Researcher: The target is a bacterial zeta toxin domain-containing protein: MPPSVVILAGPNGAGKSTAAPALLHGALDVDEFVNADVIARGLSAFDPESVAIAAGRVMLARLHELAEQRVSFAFETTLASRTFAPWLRDLSASGYAVHFVFLWLSSADLAVERVADRVRAGGHNVPVETIRRRYQAGVRNFFSLYEPVASTWRLYDGSRREPRLIARRLESQPLKIYDETVWAVVKRQGSI

The starting minibinder is: MDEEEIKKHMRVIYRVLKSGNLEALKGKEVMASLFFIVKLMQKDPDIEKLHRKLAKEVKKEEDQ

This is the structural model for those sequences.
């Protein structure tokens, strides 16, 4: 079977880590789920102040290592960064199946609220302006940079307790839309 | 779960962090140790609490 990479995408606060087991549903025969926040927490237990940048670099090194081994793996990202796109294109050309699961939130305000709730529960903080910027960039970049690279993708509305499927595209098949109203909103956000 | 095995990996990580050469975190041995810890933390929230406790012990021992 060809190796797969699964990108669990969506804004800060979307609940990507909590939703991952249910959404990935046997997609990974893997302990190989790479998460920069967990890497950062592993490093910051020693209380070094500039580990966030190091965590990102370590994450990238790990992803390249797994790709060289041709194993299936998953990772989380807001897609605010444009840097994964050329690499995923190269992986696809080398035989990887590239799968996106995008967990969308109905507004940047909701993302801010979700992160604030997580911080109150002891979780990691992200500055409000960073949350808002990543919210917009992630939706935009998904349509302009990442969707063209995808073998398949699924877009979920993560605004409620359980993610609900908005739209999907299977390999070599037309787009299927499950919620036309929400899809129109997401597409409009992606055009800005 | 073996606390001393966890601390062994934590020493590898801490020695690199203490050196200040963050590029060395991409080294094969330290990456293996880091992802040993990360995978445990992803499986069990109680491991993250233990990791924080043991990190204080490792820092104290290594800084002597």
């Amino acid at each position: 079977m060809p190796p797969s990479v699964v990108i669990l995408a969506g804004p800060n606060g979307a609940g990507k880590s909590t939703a991952a087991p249910a959404l990935l549903h046997g997609a990974l025969d893997v302990d190989e789920f790479v998460n920069a926040d967990v890497i950062a927490r592993g490093l910051s237990a020693f209380d070094p102040e500039s580990v966030a940048i190091a965590a990102g670099r370590v994450m990238l090194a790990r992803l390249h290592e797994l790709a060289e081994q041709r194993v299936s793996f998953a990772f989380e990202t807001t897609l605010a960064s444009r840097t994964f796109a050329p690499w995923l294109r190269d992986l696809s050309a080398s035989g990887y199946a590239v799968h996106f699961v995008f967990l969308w939130l109905s507004s940047a305000d909701l993302a801010v609220e979700r992160v604030a709730d997580r911080v109150r529960a002891g979780g990691h903080n992200v500055p409000v302006e960073t949350i808002r910027r990543r919210y917009q960039a992630g939706v935009r970049n998904f349509f302009s940079l990442y969707e063209p690279v995808a073998s398949t993708w699924r877009l979920y509305d993560g605004s409620r307790r359980e993610p609900r499927l908005i739209a999907r595209r299977l390999e070599s098949q037309p787009l299927k839309i499950y919620d036309e109203t929400v899809w129109a909103v997401v597409k409009r956000q992606g055009s800005i | 779960m073996d606390e001393e095995e966890i601390k062994k990996h934590m020493r590898v990580i801490y020695r690199v962090l203490k050196s200040g050469n963050l590029e060395a975190l991409k080294g094969k041995e330290v990456m293996a140790s880091l992802f040993f810890i990360v995978k445990l933390m992803q499986k069990d929230p109680d491991i993250e609490k233990l990791h924080r406790k043991l990190a204080k012990e490792v820092k104290k021992e290594e800084d002597q």

Modeller: Every structure and binding outcome here is computed, not measured.

Researcher: Could M41R with K59E boost the binder's predicted affinity?

Modeller: No, the pair likely reduces it. In binder helix 3, M41 lies against target V38, R41 and G42, whereas arginine touches only R41, a like charge. In helix 4, E59 still meets target F46 but loses lysine's hydrogen bond to its backbone. Binder E48 also loses its salt bridge to target R41. Either change could be responsible.

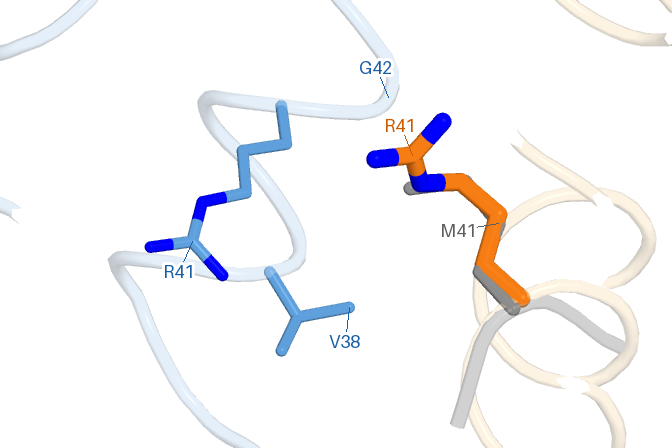
M41R beside target V38, R41 and G42, with the old side chain gray, the new one orange and target residues blue. Throughout, dashed lines are the polar contacts of just the one model drawn; the description keeps to bonds found in a majority of the models.

Researcher: What happens to modelled binding with M41Y and E48L?

Modeller: It gets weaker. Tyrosine keeps methionine's partners, but leucine in helix 4 cannot replace E48's salt bridge to target R41 and finds no lasting contact. That lost pairing is a plausible cause, though tyrosine may contribute.

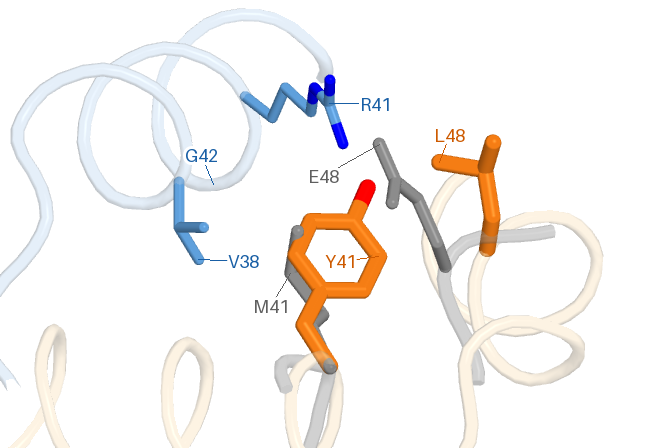
M41Y and E48L with target V38, R41 and G42.

Researcher: True or false: M31V with F35G weakens predicted binding.

Modeller: True, by a lot. In the template, helix 3 sets M31 against target A61 and R62, and F35 against I39, V58 and R62. Shrinking both leaves no reliable pose. Lost nonpolar surface may explain it, and glycine also tends to destabilize helices.

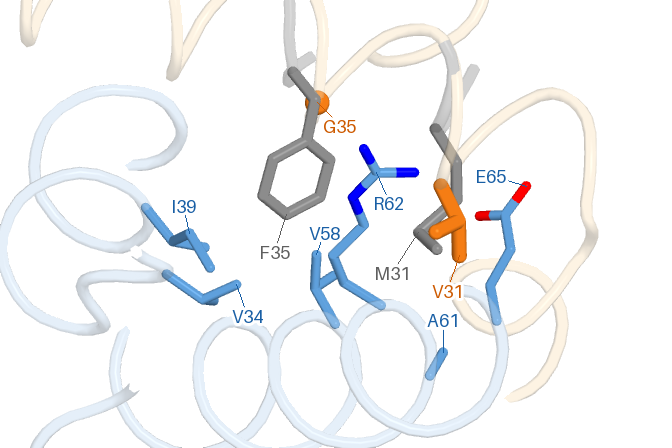
M31V and F35G near target I39, V58, A61 and R62.

Researcher: I need predicted binding at least as good as the template's. Does V38E clear that bar?

Modeller: No, it falls far short. Binder V38, in helix 3, nestles against the target's own V38 and I39. Glutamate gives no dependable pose, probably because burying a charge against these hydrophobic residues is costly.

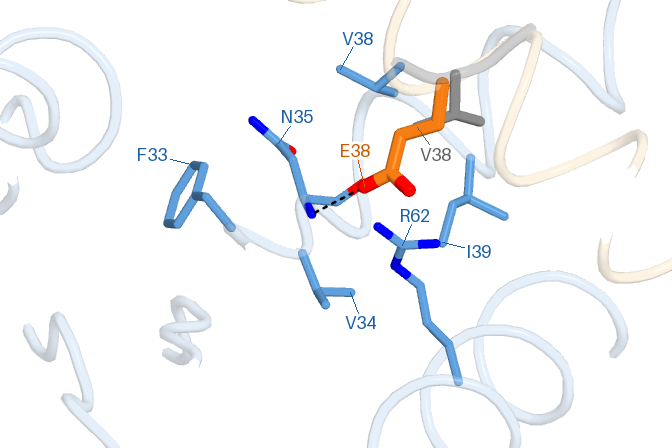
V38E near target V38, I39 and R62.

Researcher: Is F35V predicted to strengthen or weaken binding?

Modeller: To weaken it. Valine still touches target R62 but loses the ring's contacts with I39 and V58. Binder M31 picks up target V58, apparently without making up the difference. Being nonpolar seems insufficient here without reach.

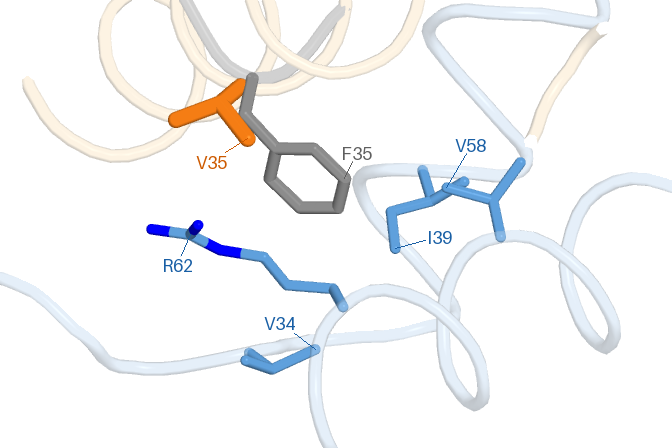
F35V with target I39, V58 and R62.

Researcher: Will M10A let the binder engage the target more strongly in the model?

Modeller: Yes, more strongly. Alanine in helix 1 touches target F46 just as methionine does. Binder H51 gains contact with target A45 and F46, while binder V38 loses target I39 and binder V58 loses F46. The smaller side chain may let the helices settle better around that ring. M10A joins the template.

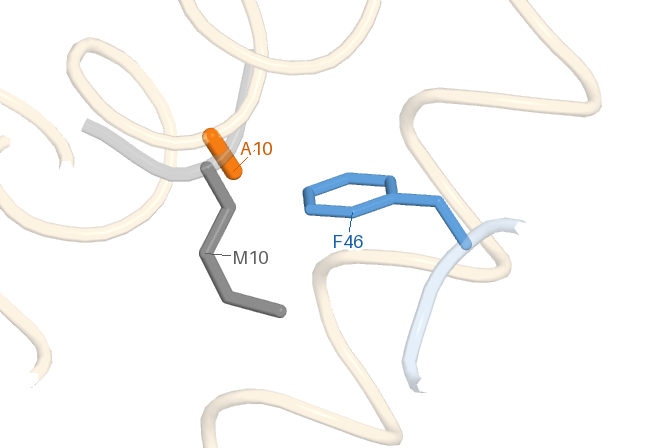
M10A beside target F46.

Researcher: Could F35K boost predicted affinity?

Modeller: No, it likely reduces it sharply, and no pose can be trusted. Lysine is long, but it would bring a positive charge to where the ring covers target I39 and V58, beside the positive R62. Both burial and repulsion could count against it.

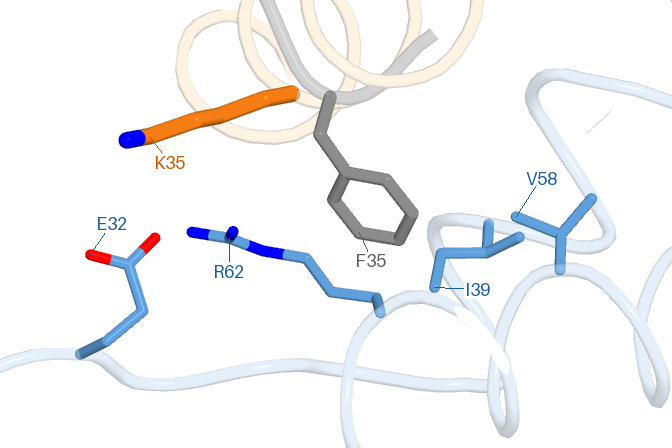
F35K near target I39, V58 and R62.

Researcher: What happens to modelled binding with L17F and K59M?

Modeller: It improves. In helix 1, phenylalanine keeps leucine's contacts with target L43 and F46 and extends to D47 and V51. M59 trades lysine's hydrogen bond to the target F46 backbone for packing against that residue. Binder R52 also gains hydrogen bonds to target S44 and the R41 backbone. Broader nonpolar coverage may help, but neither change can be credited alone. Both enter the template.

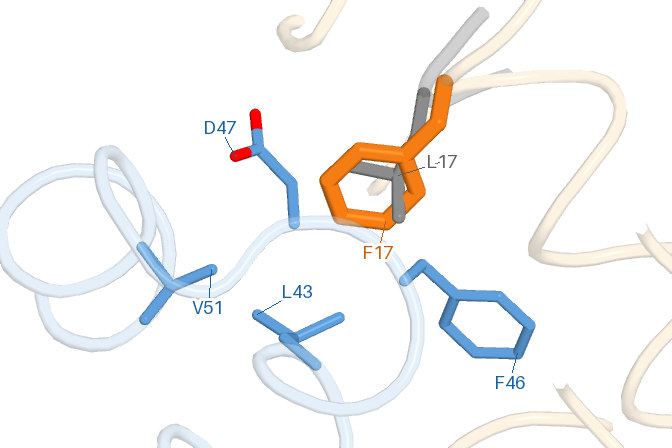
L17F with target L43, F46, D47 and V51.

Researcher: True or false: L25I weakens predicted binding.

Modeller: True. In helix 2, leucine spans target L43 and V58, while isoleucine retains only V58. Binder M31 and L34 gain contact with V58 too, yet branching closer to the backbone seems a poorer fit.

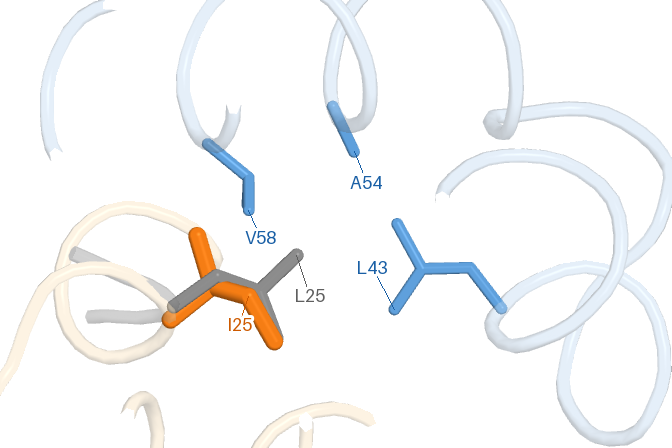
L25I with target L43, A54 and V58.

Researcher: Does M41H at least match the template's predicted binding?

Modeller: No, it falls well below. Histidine keeps target R41 and G42 but loses V38. Binder A10 also leaves target F46, and H51 loses a hydrogen bond to the target G42 backbone. Despite small gains elsewhere, methionine's flexible, nonpolar chain seems better suited than this polar ring.

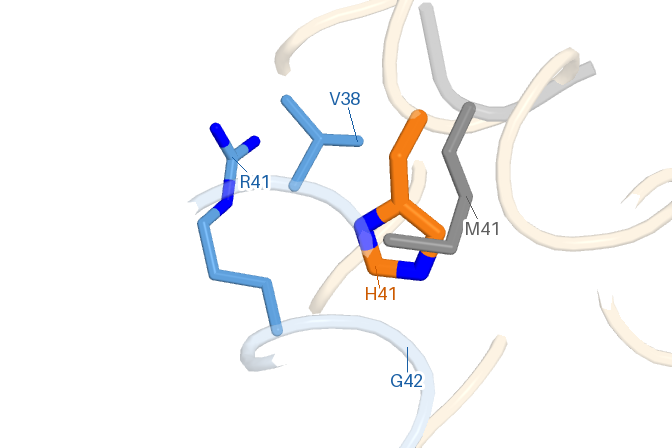
M41H with target V38, R41 and G42.

Researcher: Is E23S predicted to strengthen or weaken binding?

Modeller: Neither; it stays about the same. Glutamate in helix 2 forms a salt bridge with target R57, and serine makes no persistent contact. That bridge apparently adds little, as is common when water competes for charges. The template keeps E23.

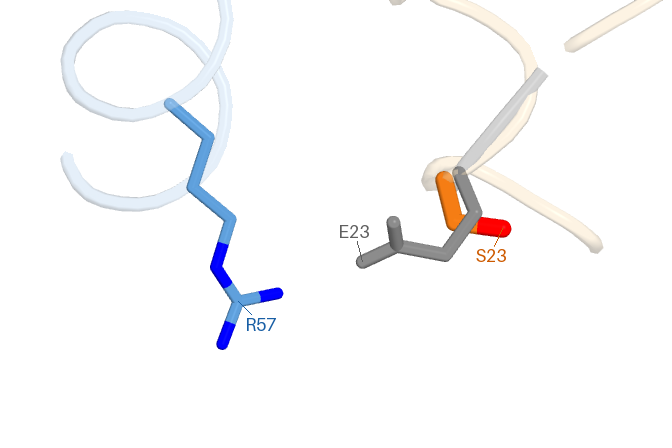
E23S beside target R57.

Researcher: Will M31R with E48W give stronger engagement in the model?

Modeller: No, much weaker. Arginine keeps target A61, exchanges R62 for V58 and forms a salt bridge with E65. Tryptophan rests against target R41 without glutamate's salt bridge. Binder L25, K26 and M41 lose contact with target V58, A61 and R41, respectively. The new bridge seems not to offset these losses, though the two changes cannot be separated.

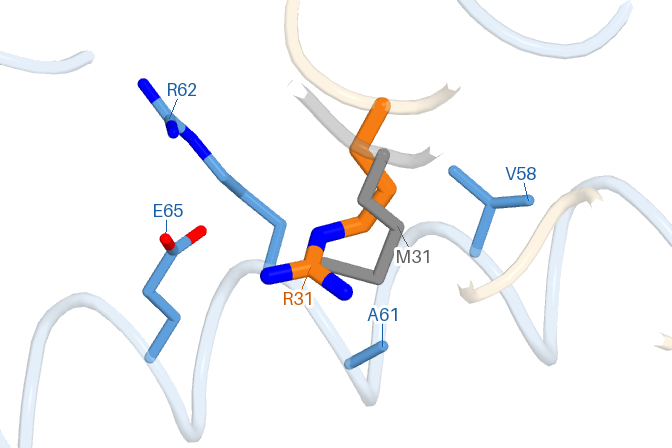
M31R with target V58, A61, R62 and E65.

Researcher: Could L34M boost predicted affinity?

Modeller: No, it likely reduces it. In helix 3, methionine keeps leucine's contact with target L43 and adds V58, but binder L25 loses L43. The longer chain may disturb its neighbour, though the contacts don't settle the cause.

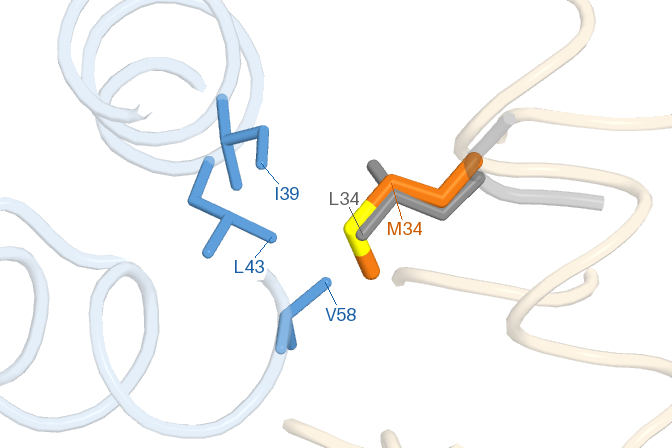
L34M with target I39, L43 and V58.

Researcher: What happens to modelled binding with A10L?

Modeller: It gets much weaker. Leucine still touches target F46, but binder H51 loses A45 and F46, and binder R52 loses its hydrogen bond to the target R41 backbone. Since alanine also beats methionine here, bulk probably keeps helix 4 from seating well.

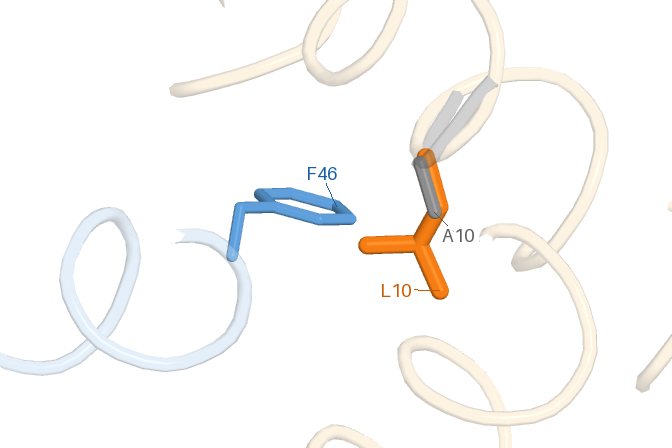
A10L beside target F46.

Researcher: True or false: F35N with K39Y weakens predicted binding.

Modeller: True, greatly. Asparagine touches target R62 and hydrogen-bonds to E65 but gives up I39 and V58. Further along helix 3, tyrosine removes K39's like-charge approach to R62, but also its salt bridge to target E32, and gains no stable partner. Losing the F35 ring fits the earlier trials, though K39Y may share the blame.

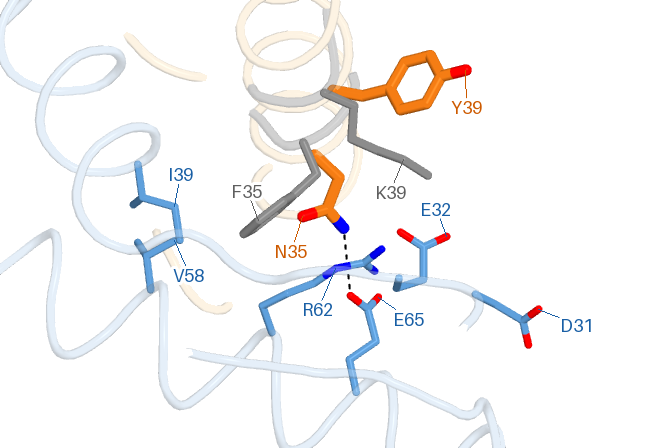
F35N and K39Y near target E32, I39, V58, R62 and E65.

Researcher: Which design comes out best overall?

Modeller: The one carrying M10A, L17F and K59M, predicted to bind far better than the start: MDEEEIKKHARVIYRVFKSGNLEALKGKEVMASLFFIVKLMQKDPDIEKLHRKLAKEVMKEEDQ

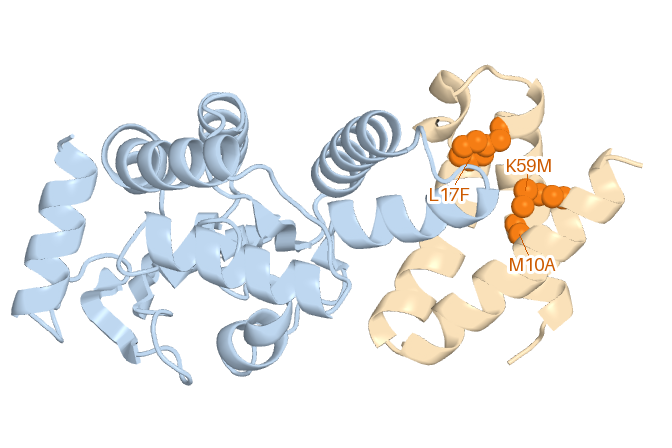
The final complex, with the target pale blue, the binder pale orange and side chains that differ from the start as orange spheres.

Researcher: What does this target want from a binder?

Modeller: The predictions favor closely fitted nonpolar cover of its helices. Target F46 is ringed by binder A10, I13, Y14, F17, H51, A55 and M59. Position 10 does best small, while F17 and M59 are supported as a pair. Target V38, I39, L43 and V58 favor an aromatic ring at binder position 35, leucines at 25 and 34, a nonpolar residue such as valine at 38, and methionine at 41.

Among polar contacts, the binder's E23 salt bridge looks dispensable. Its E48 and K39 bridges to target R41 and E32 may be worth keeping, though neither residue is changed alone. The predictions argue against charge at binder positions 35 and 38, bulk at 10, and giving up fitted nonpolar packing for a new polar contact.